# Mutating a minibinder at its interface with Ferredoxin-2

Target, Ferredoxin-2: MTYVVTDNCIACKYTDCVEVCPVDCFYEGENTLVIHPDECIDCGVCEPECPADAIRPDTEPGMEDWVEFNRTYASQWPVITIKKDPMPDHKKYDGETGKREKYFSPNPGTGD

Starting binder, 64 residues: QSRKERLREEIKRDREYIELFKKGEYDAEKKGYKTEKLKNPRRRAIIVRAFKKMIAKLEKELAQ

Folding the sequences together gives this model.
Amino acid sequence: MTYVVTDNCIACKYTDCVEVCPVDCFYEGENTLVIHPDECIDCGVCEPECPADAIRPDTEPGMEDWVEFNRTYASQWPVITIKKDPMPDHKKYDGETGKREKYFSPNPGTGD
Amino acid sequence: QSRKERLREEIKRDREYIELFKKGEYDAEKKGYKTEKLKNPRRRAIIVRAFKKMIAKLEKELAQ
Repeated sequence: MTYVVTDNCIACKYTDCVEVCPVDCFYEGENTLVIHPDECIDCGVCEPECPADAIRPDTEPGMEDWVEFNRTYASQWPVITIKKDPMPDHKKYDGETGKREKYFSPNPGTGD
Repeated sequence: QSRKERLREEIKRDREYIELFKKGEYDAEKKGYKTEKLKNPRRRAIIVRAFKKMIAKLEKELAQ
């Protein structure tokens, strides 16, 4: 049981969720975040903090693909434990759908 | 397990986490968790506030 970061985070990367995670299970990509599914304690306190509503429980129907997306990149990207400024163009991409296909970058972020 | 039972268990769990965080007794290192943030009083307070916010949300749902 875990929470996962989904499509709404891509190109926005608000990072409000990072600040409230007690176990620091967020990992930073170039233009999104992921949660390490095996490190998450299923507390859910990060979900209401995301302005883009990007964080969902894995029990929501159809989340299996997002769980594996998060697992894949959590093993590759650096940890992030401190809130940062959002992506420069976050307002342009906030609320757009299908961002994984259009904009997702597999490259790591800078992390802490 | 009923919906209300799950909500009550979640609230109880979150309250227990808050007490462990405040006392410095949360030992995530046993399971490989990172806990440096919980050692900083200001950052810990932000986390405790987020847990209290979640408890309030769950209590409201439980009352419905």

The site on the target combined a largely nonpolar patch (V20, P22, V23, I41, C43, V45) with acidic residues (E19, D24, E39, D42, E49) and exposed backbone. The binder faced it with three helices and the loop preceding helix 3.

All structures and binding effects here were computed, and none was measured. Each variant was made from, and compared with, the working design, meaning the best one so far.

## Helix 3 and the loop before it

F51H, in binder helix 3, was predicted to be highly detrimental to binding. Histidine touched the same target residues as phenylalanine: P22, C43 and V45. The likely cost was placing a smaller, polar ring against a nonpolar surface.

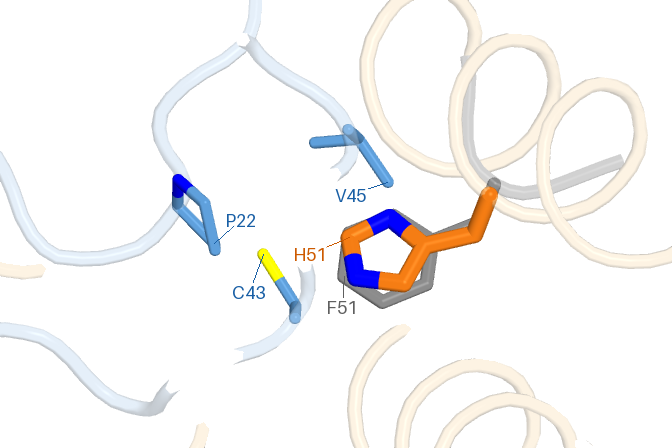
F51H beside target P22, C43 and V45, with the old side chain gray, the new one orange and target residues blue. Dashes in these pictures mark polar contacts in a single prediction; the text counts only contacts that most of the models share.

With the loop mutation K37I, the binder was expected to underperform the working design. Lysine had donated hydrogen bonds to the backbone of target V18, C21 and T81 and formed a salt bridge with D24. Isoleucine, which can do neither, only rested against target P22 and D24. New links from binder R42 and R43 to target E19 apparently did not compensate.

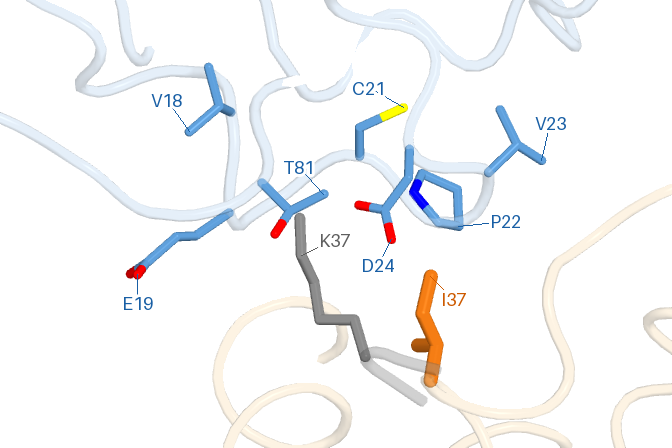
K37I with target V18, C21, P22, D24 and T81.

With L38M in the loop and R43M in helix 3, predicted binding worsened sharply. Leucine had grazed target P22, and arginine had hydrogen-bonded to the backbone of target T81, which methionine's side chain cannot do. The variant could not be placed reliably, and neither mutation could be blamed individually.

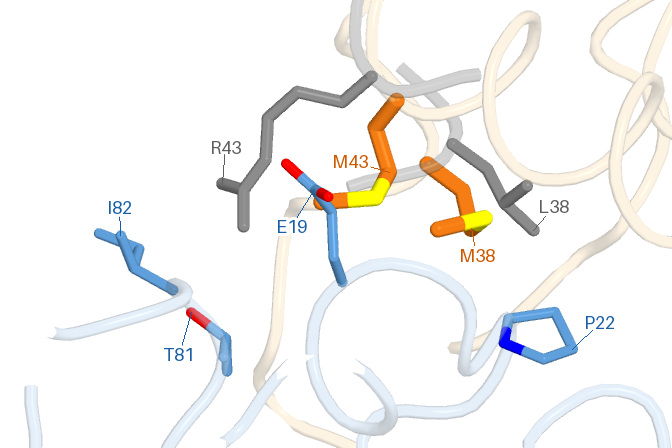
L38M and R43M laid onto the earlier pose, near target E19, P22 and T81.

L38V seemed to hurt modelled binding badly. The shorter valine lost leucine's light touch on target P22, and neighboring binder K37 let go of target T81. Leucine may therefore have helped shape the loop that positioned the lysine.

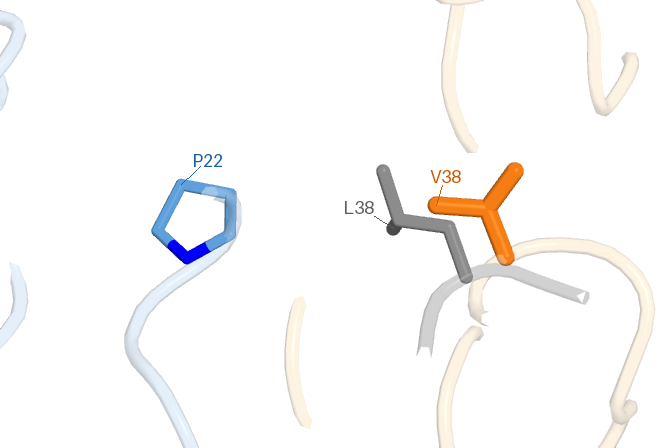
L38V near target P22.

Carrying K37A and R43A, the modelled complex appeared far less stable than the working design's. No dependable pose emerged. The alanines removed both positive charges, the side-chain hydrogen bonds to target backbone and the salt bridge with target D24, plausibly leaving this region unanchored.

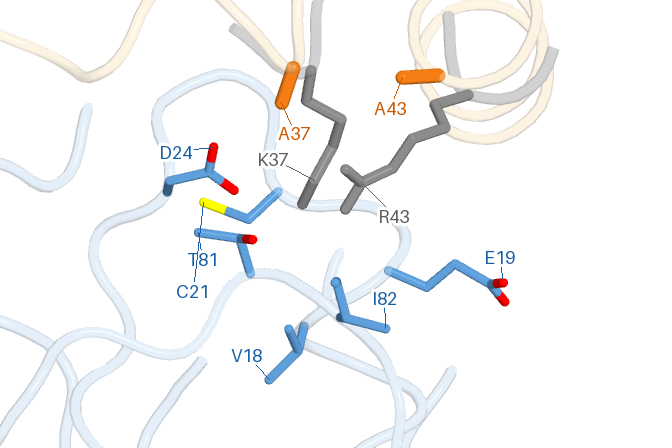
K37A and R43A laid onto the earlier pose, near target V18, C21, D24 and T81.

The variant with K37R and, in helix 3, M54L was predicted to be affinity-lowering. Arginine kept the salt bridge with target D24 but none of lysine's backbone hydrogen bonds, perhaps because its broad tip fitted poorly. Leucine retained methionine's contacts with target G44 and P48 but lost V45. Either mutation could have been responsible.

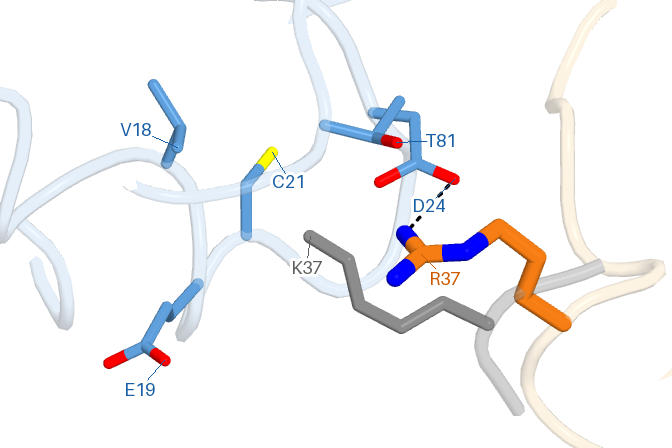
K37R with target V18, C21, D24 and T81.

## Helix 2, the loop and helix 3

Y26F, in helix 2, was predicted to be beneficial for binding. Tyrosine had lain against target V23, and phenylalanine reached I41 as well. Removing the hydroxyl probably suited these nonpolar neighbors. This variant became the working design.

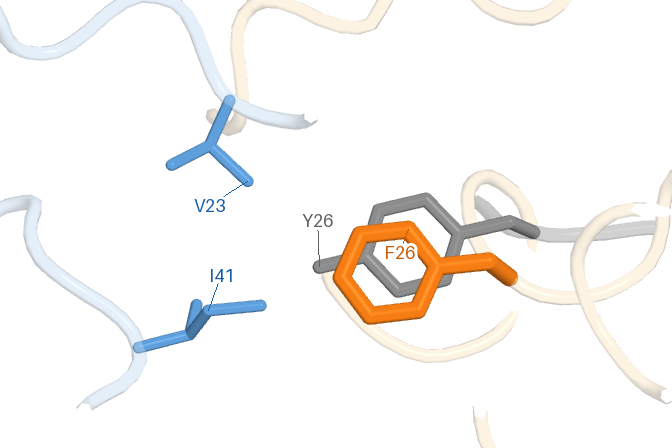
Y26F beside target V23 and I41.

With K37H and F51L included, the binder was expected to fall far short of the working design. Histidine hydrogen-bonded to target D24 and the P22 backbone, but lost lysine's salt bridge and original backbone partners. Leucine kept only target V45, giving up P22 and C43. Both the polar anchor and the nonpolar coverage changed, so their costs could not be separated.

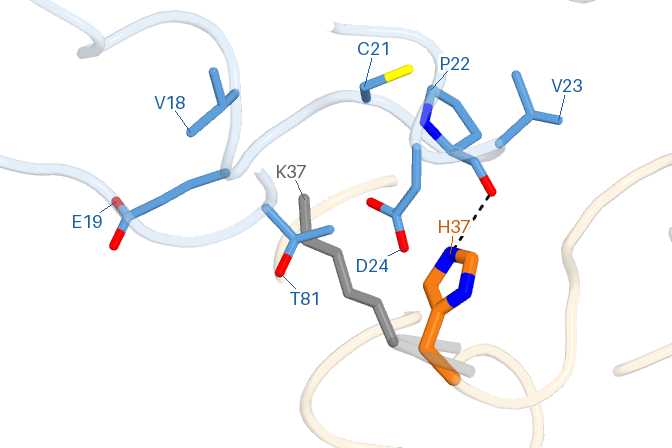
K37H with target V18, C21, P22, D24 and T81.

With K34P in the loop and V48I in helix 3, predicted binding held. Proline gave up lysine's contact with target D24, hydrogen bond to Y27 and salt bridge with E39. Binder K31 picked up D24 and E39, possibly compensating. Position 48 made no lasting target contact with either side chain.

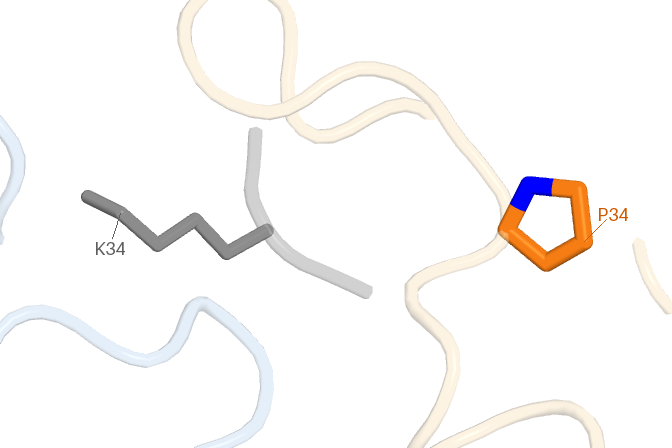
K34P, with the old binder laid onto the new pose and no target residue close enough to draw.

I47V, in helix 3, seemed to hurt computed binding. Valine, one carbon smaller, still met target V20 and P22. Elsewhere, the binder lost its R13 salt bridge to target D42, Y33 contact with target I41 and K34 hydrogen bond to target Y27. The local contacts did not explain the decline.

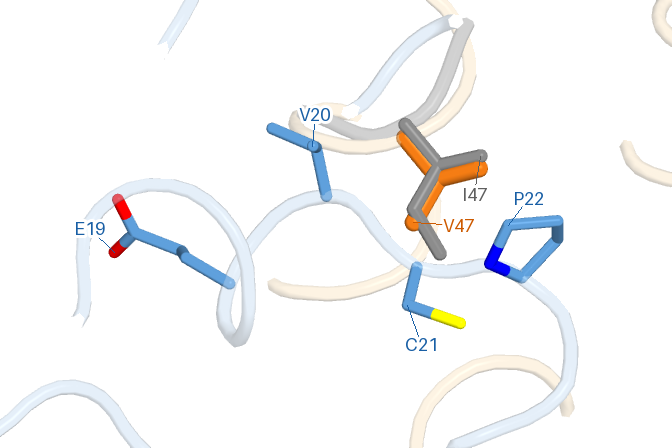
I47V against target V20 and P22.

Carrying K57R, late in helix 3, the modelled complex appeared as stable as the working design's. Lysine had skimmed target E47, and arginine skimmed E47 and P48. So peripheral a position probably cared little which basic residue it held.

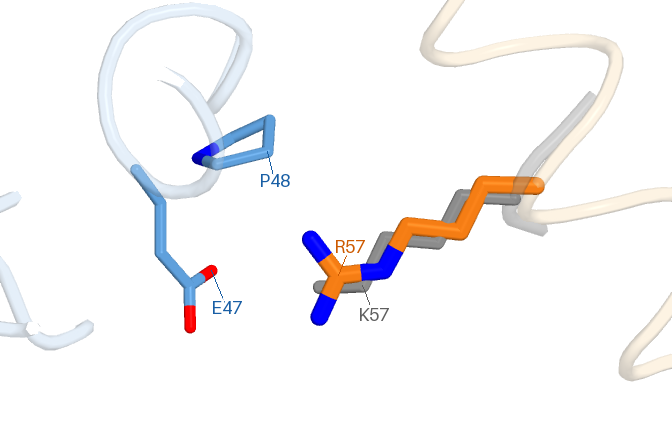
K57R near target E47 and P48.

The helix 3 variant with A50V and F51Y was predicted to be strongly affinity-lowering. It yielded no trustworthy pose. Alanine had sat against target V20, and phenylalanine against P22, C43 and V45. Valine's extra bulk, tyrosine's polar hydroxyl or both may have disrupted this close nonpolar fit.

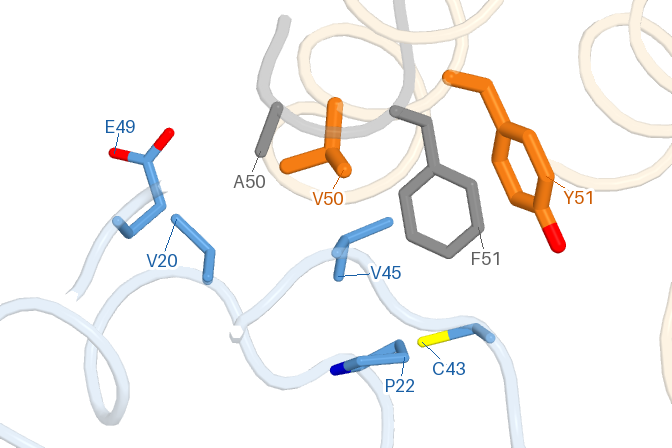
A50V and F51Y with target V20, P22, C43 and V45.

## Helix 1

K12A was predicted to be neutral for binding. Neither lysine nor alanine engaged the target consistently. Adjacent binder R13 lost its salt bridge with target D42, at no evident cost.

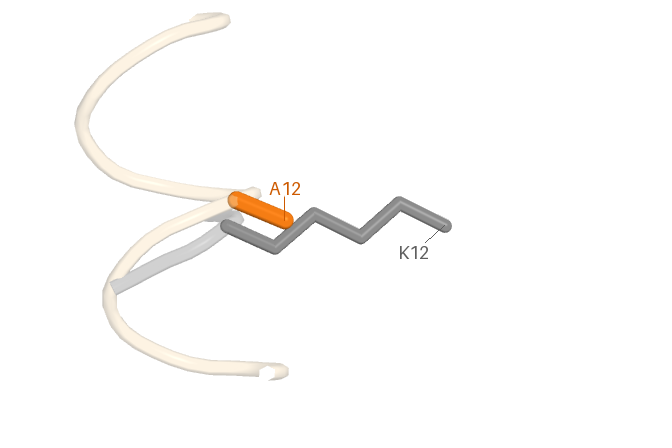
K12A, with no target residue close enough to draw.

With D14R, the binder was expected to track the working design closely. Aspartate had only brushed target C43, whereas arginine lay against it and hydrogen-bonded to the backbone of D42 and C43. These additions brought no clear gain, perhaps because they merely replaced bonds to water.

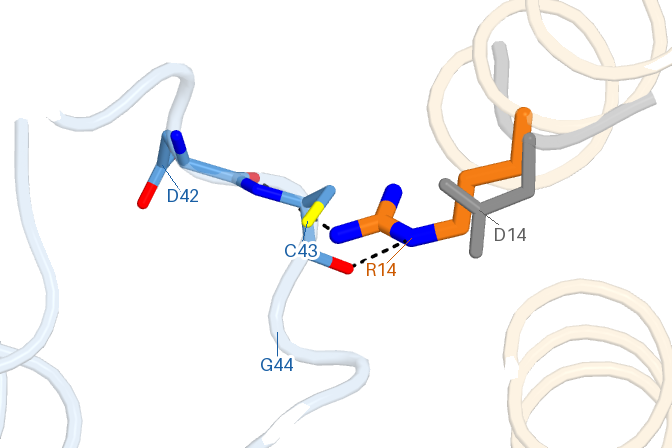
D14R with target D42 and C43.

## Loop side chains and helix 3

With L38I in the loop and K53R in helix 3, predicted binding worsened. Isoleucine still touched target P22, and arginine kept lysine's salt bridge with target E49. However, the pose shifted, and binder F26 and Y33 both left target V23.

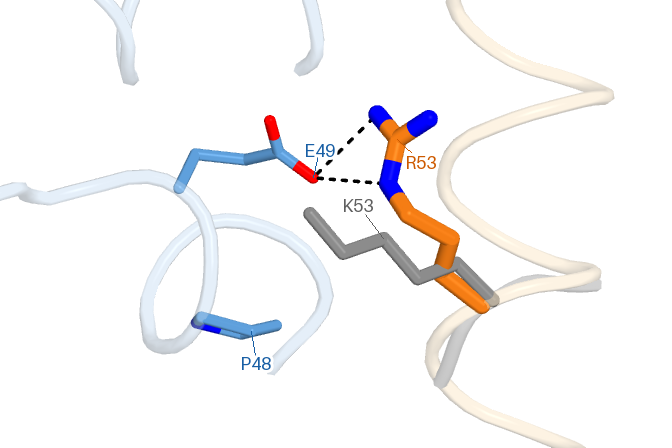
K53R near target P48 and E49.

K53R alone seemed not to matter for modelled binding. Either basic side chain paired with target E49. This pointed to L38I as the liability in the previous variant. Isoleucine, like valine, branches next to the backbone, which may have strained the loop.

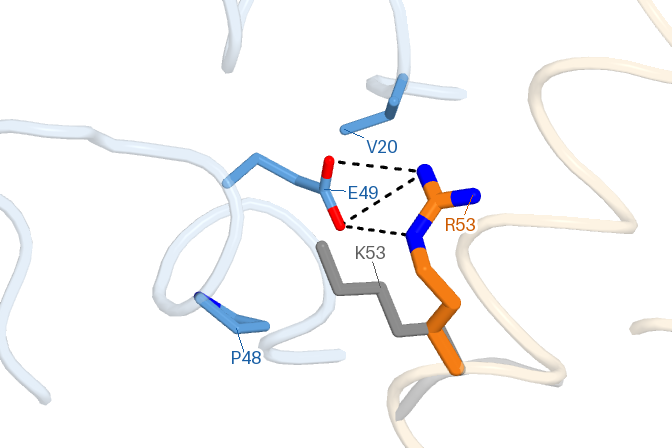
K53R with target V20, P48 and E49.

Carrying K34R and I47V, the modelled complex appeared more stable than the working design's. Arginine kept lysine's interactions with target D24, Y27 and E39, adding a hydrogen bond to the D24 backbone and contact with V79. Valine still met target V20 and P22, while binder K37 traded the backbone of target T81 for that of E19. Since I47V alone had fared worse, arginine's longer reach probably helped, although it was never tested alone and the mutations may have cooperated. Both were carried into the working design.

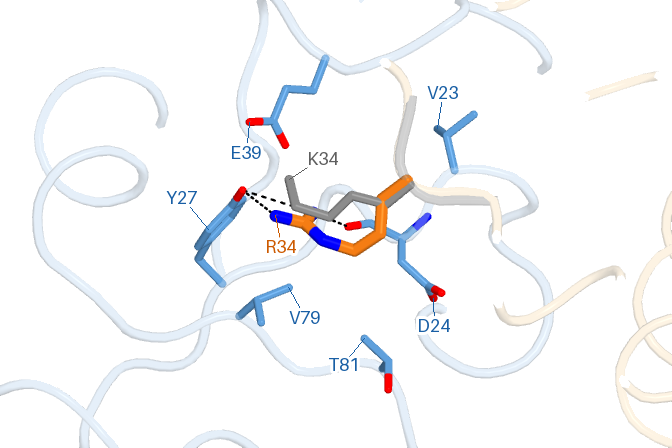
K34R with target D24, Y27, E39 and V79.

K37L was predicted to be strongly affinity-lowering. Leucine touched target P22 but forfeited the hydrogen bonds to the V18, E19 and C21 backbone and the salt bridge with D24. Binder Y33 and R34 lost contacts too, suggesting that the lysine steadied the whole loop.

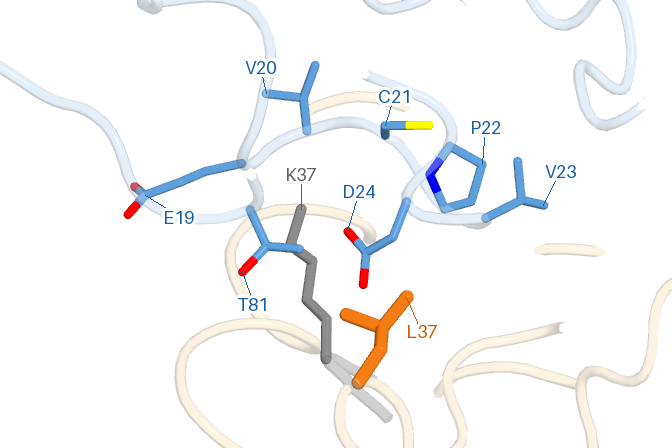
K37L with target E19, C21, P22 and D24.

The loop mutations Y33H and R34N were together predicted to be neutral for binding. Histidine kept tyrosine's contacts with target V23, E39 and I41 and added a hydrogen bond to the E39 backbone. Asparagine lost arginine's network, only skimming target P22, V23 and D24. A gain may have offset a loss, or that network may have been dispensable. Neither mutation was kept.

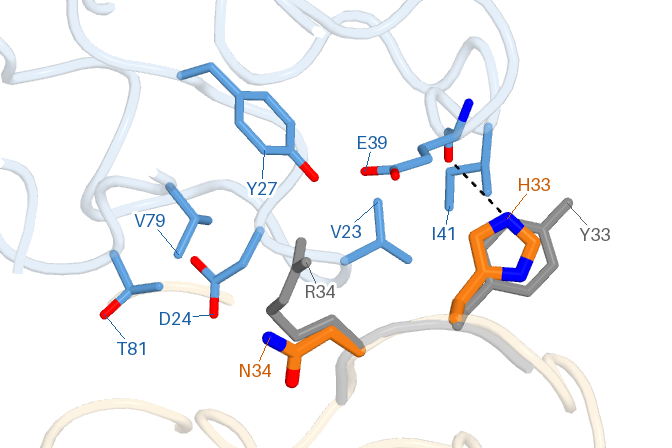
Y33H and R34N with target V23, D24, Y27, E39 and I41.

## What the predictions favor on Ferredoxin-2

The best design carried Y26F, K34R and I47V. It had a confidently modelled interface and was predicted to bind far better than the starting binder.

Final binder: QSRKERLREEIKRDREYIELFKKGEFDAEKKGYRTEKLKNPRRRAIVVRAFKKMIAKLEKELAQ

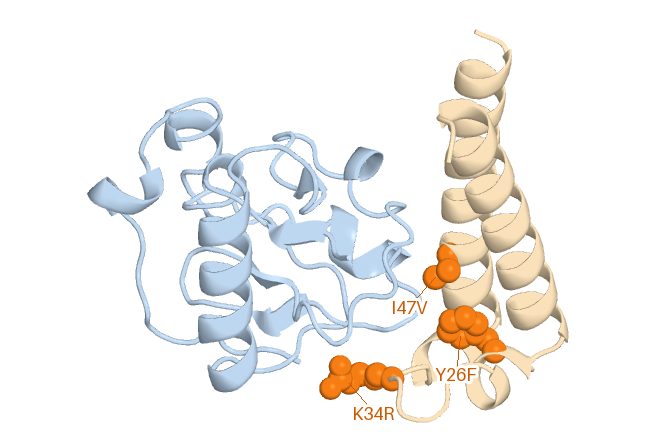
The final complex, with the target pale blue, the binder pale orange and side chains that differ from the start as orange spheres.

The predictions favored lysine at binder position 37, where it both paired with target D24 and donated hydrogen bonds to backbone around V18 to C21. Every variant replacing it fared worse, including one that kept the charge. They also favored phenylalanine at 51, covering target P22, C43 and V45, and at 26, beside target V23.

Around these, the preferred binder residues were leucine at 38 and arginine at 34 combined with valine at 47, though other residues at 34 were tolerated in paired mutations. Binder R43, A50 and M54 appeared worth keeping, but were changed only alongside other positions. Lysine or arginine served at 53, opposite target E49, and the mutations at 12, 14 and 57 made little difference.

The predictions argued against losing the lysine at 37, putting a polar ring at 51, using valine or isoleucine at 38, and introducing valine at 47 on its own.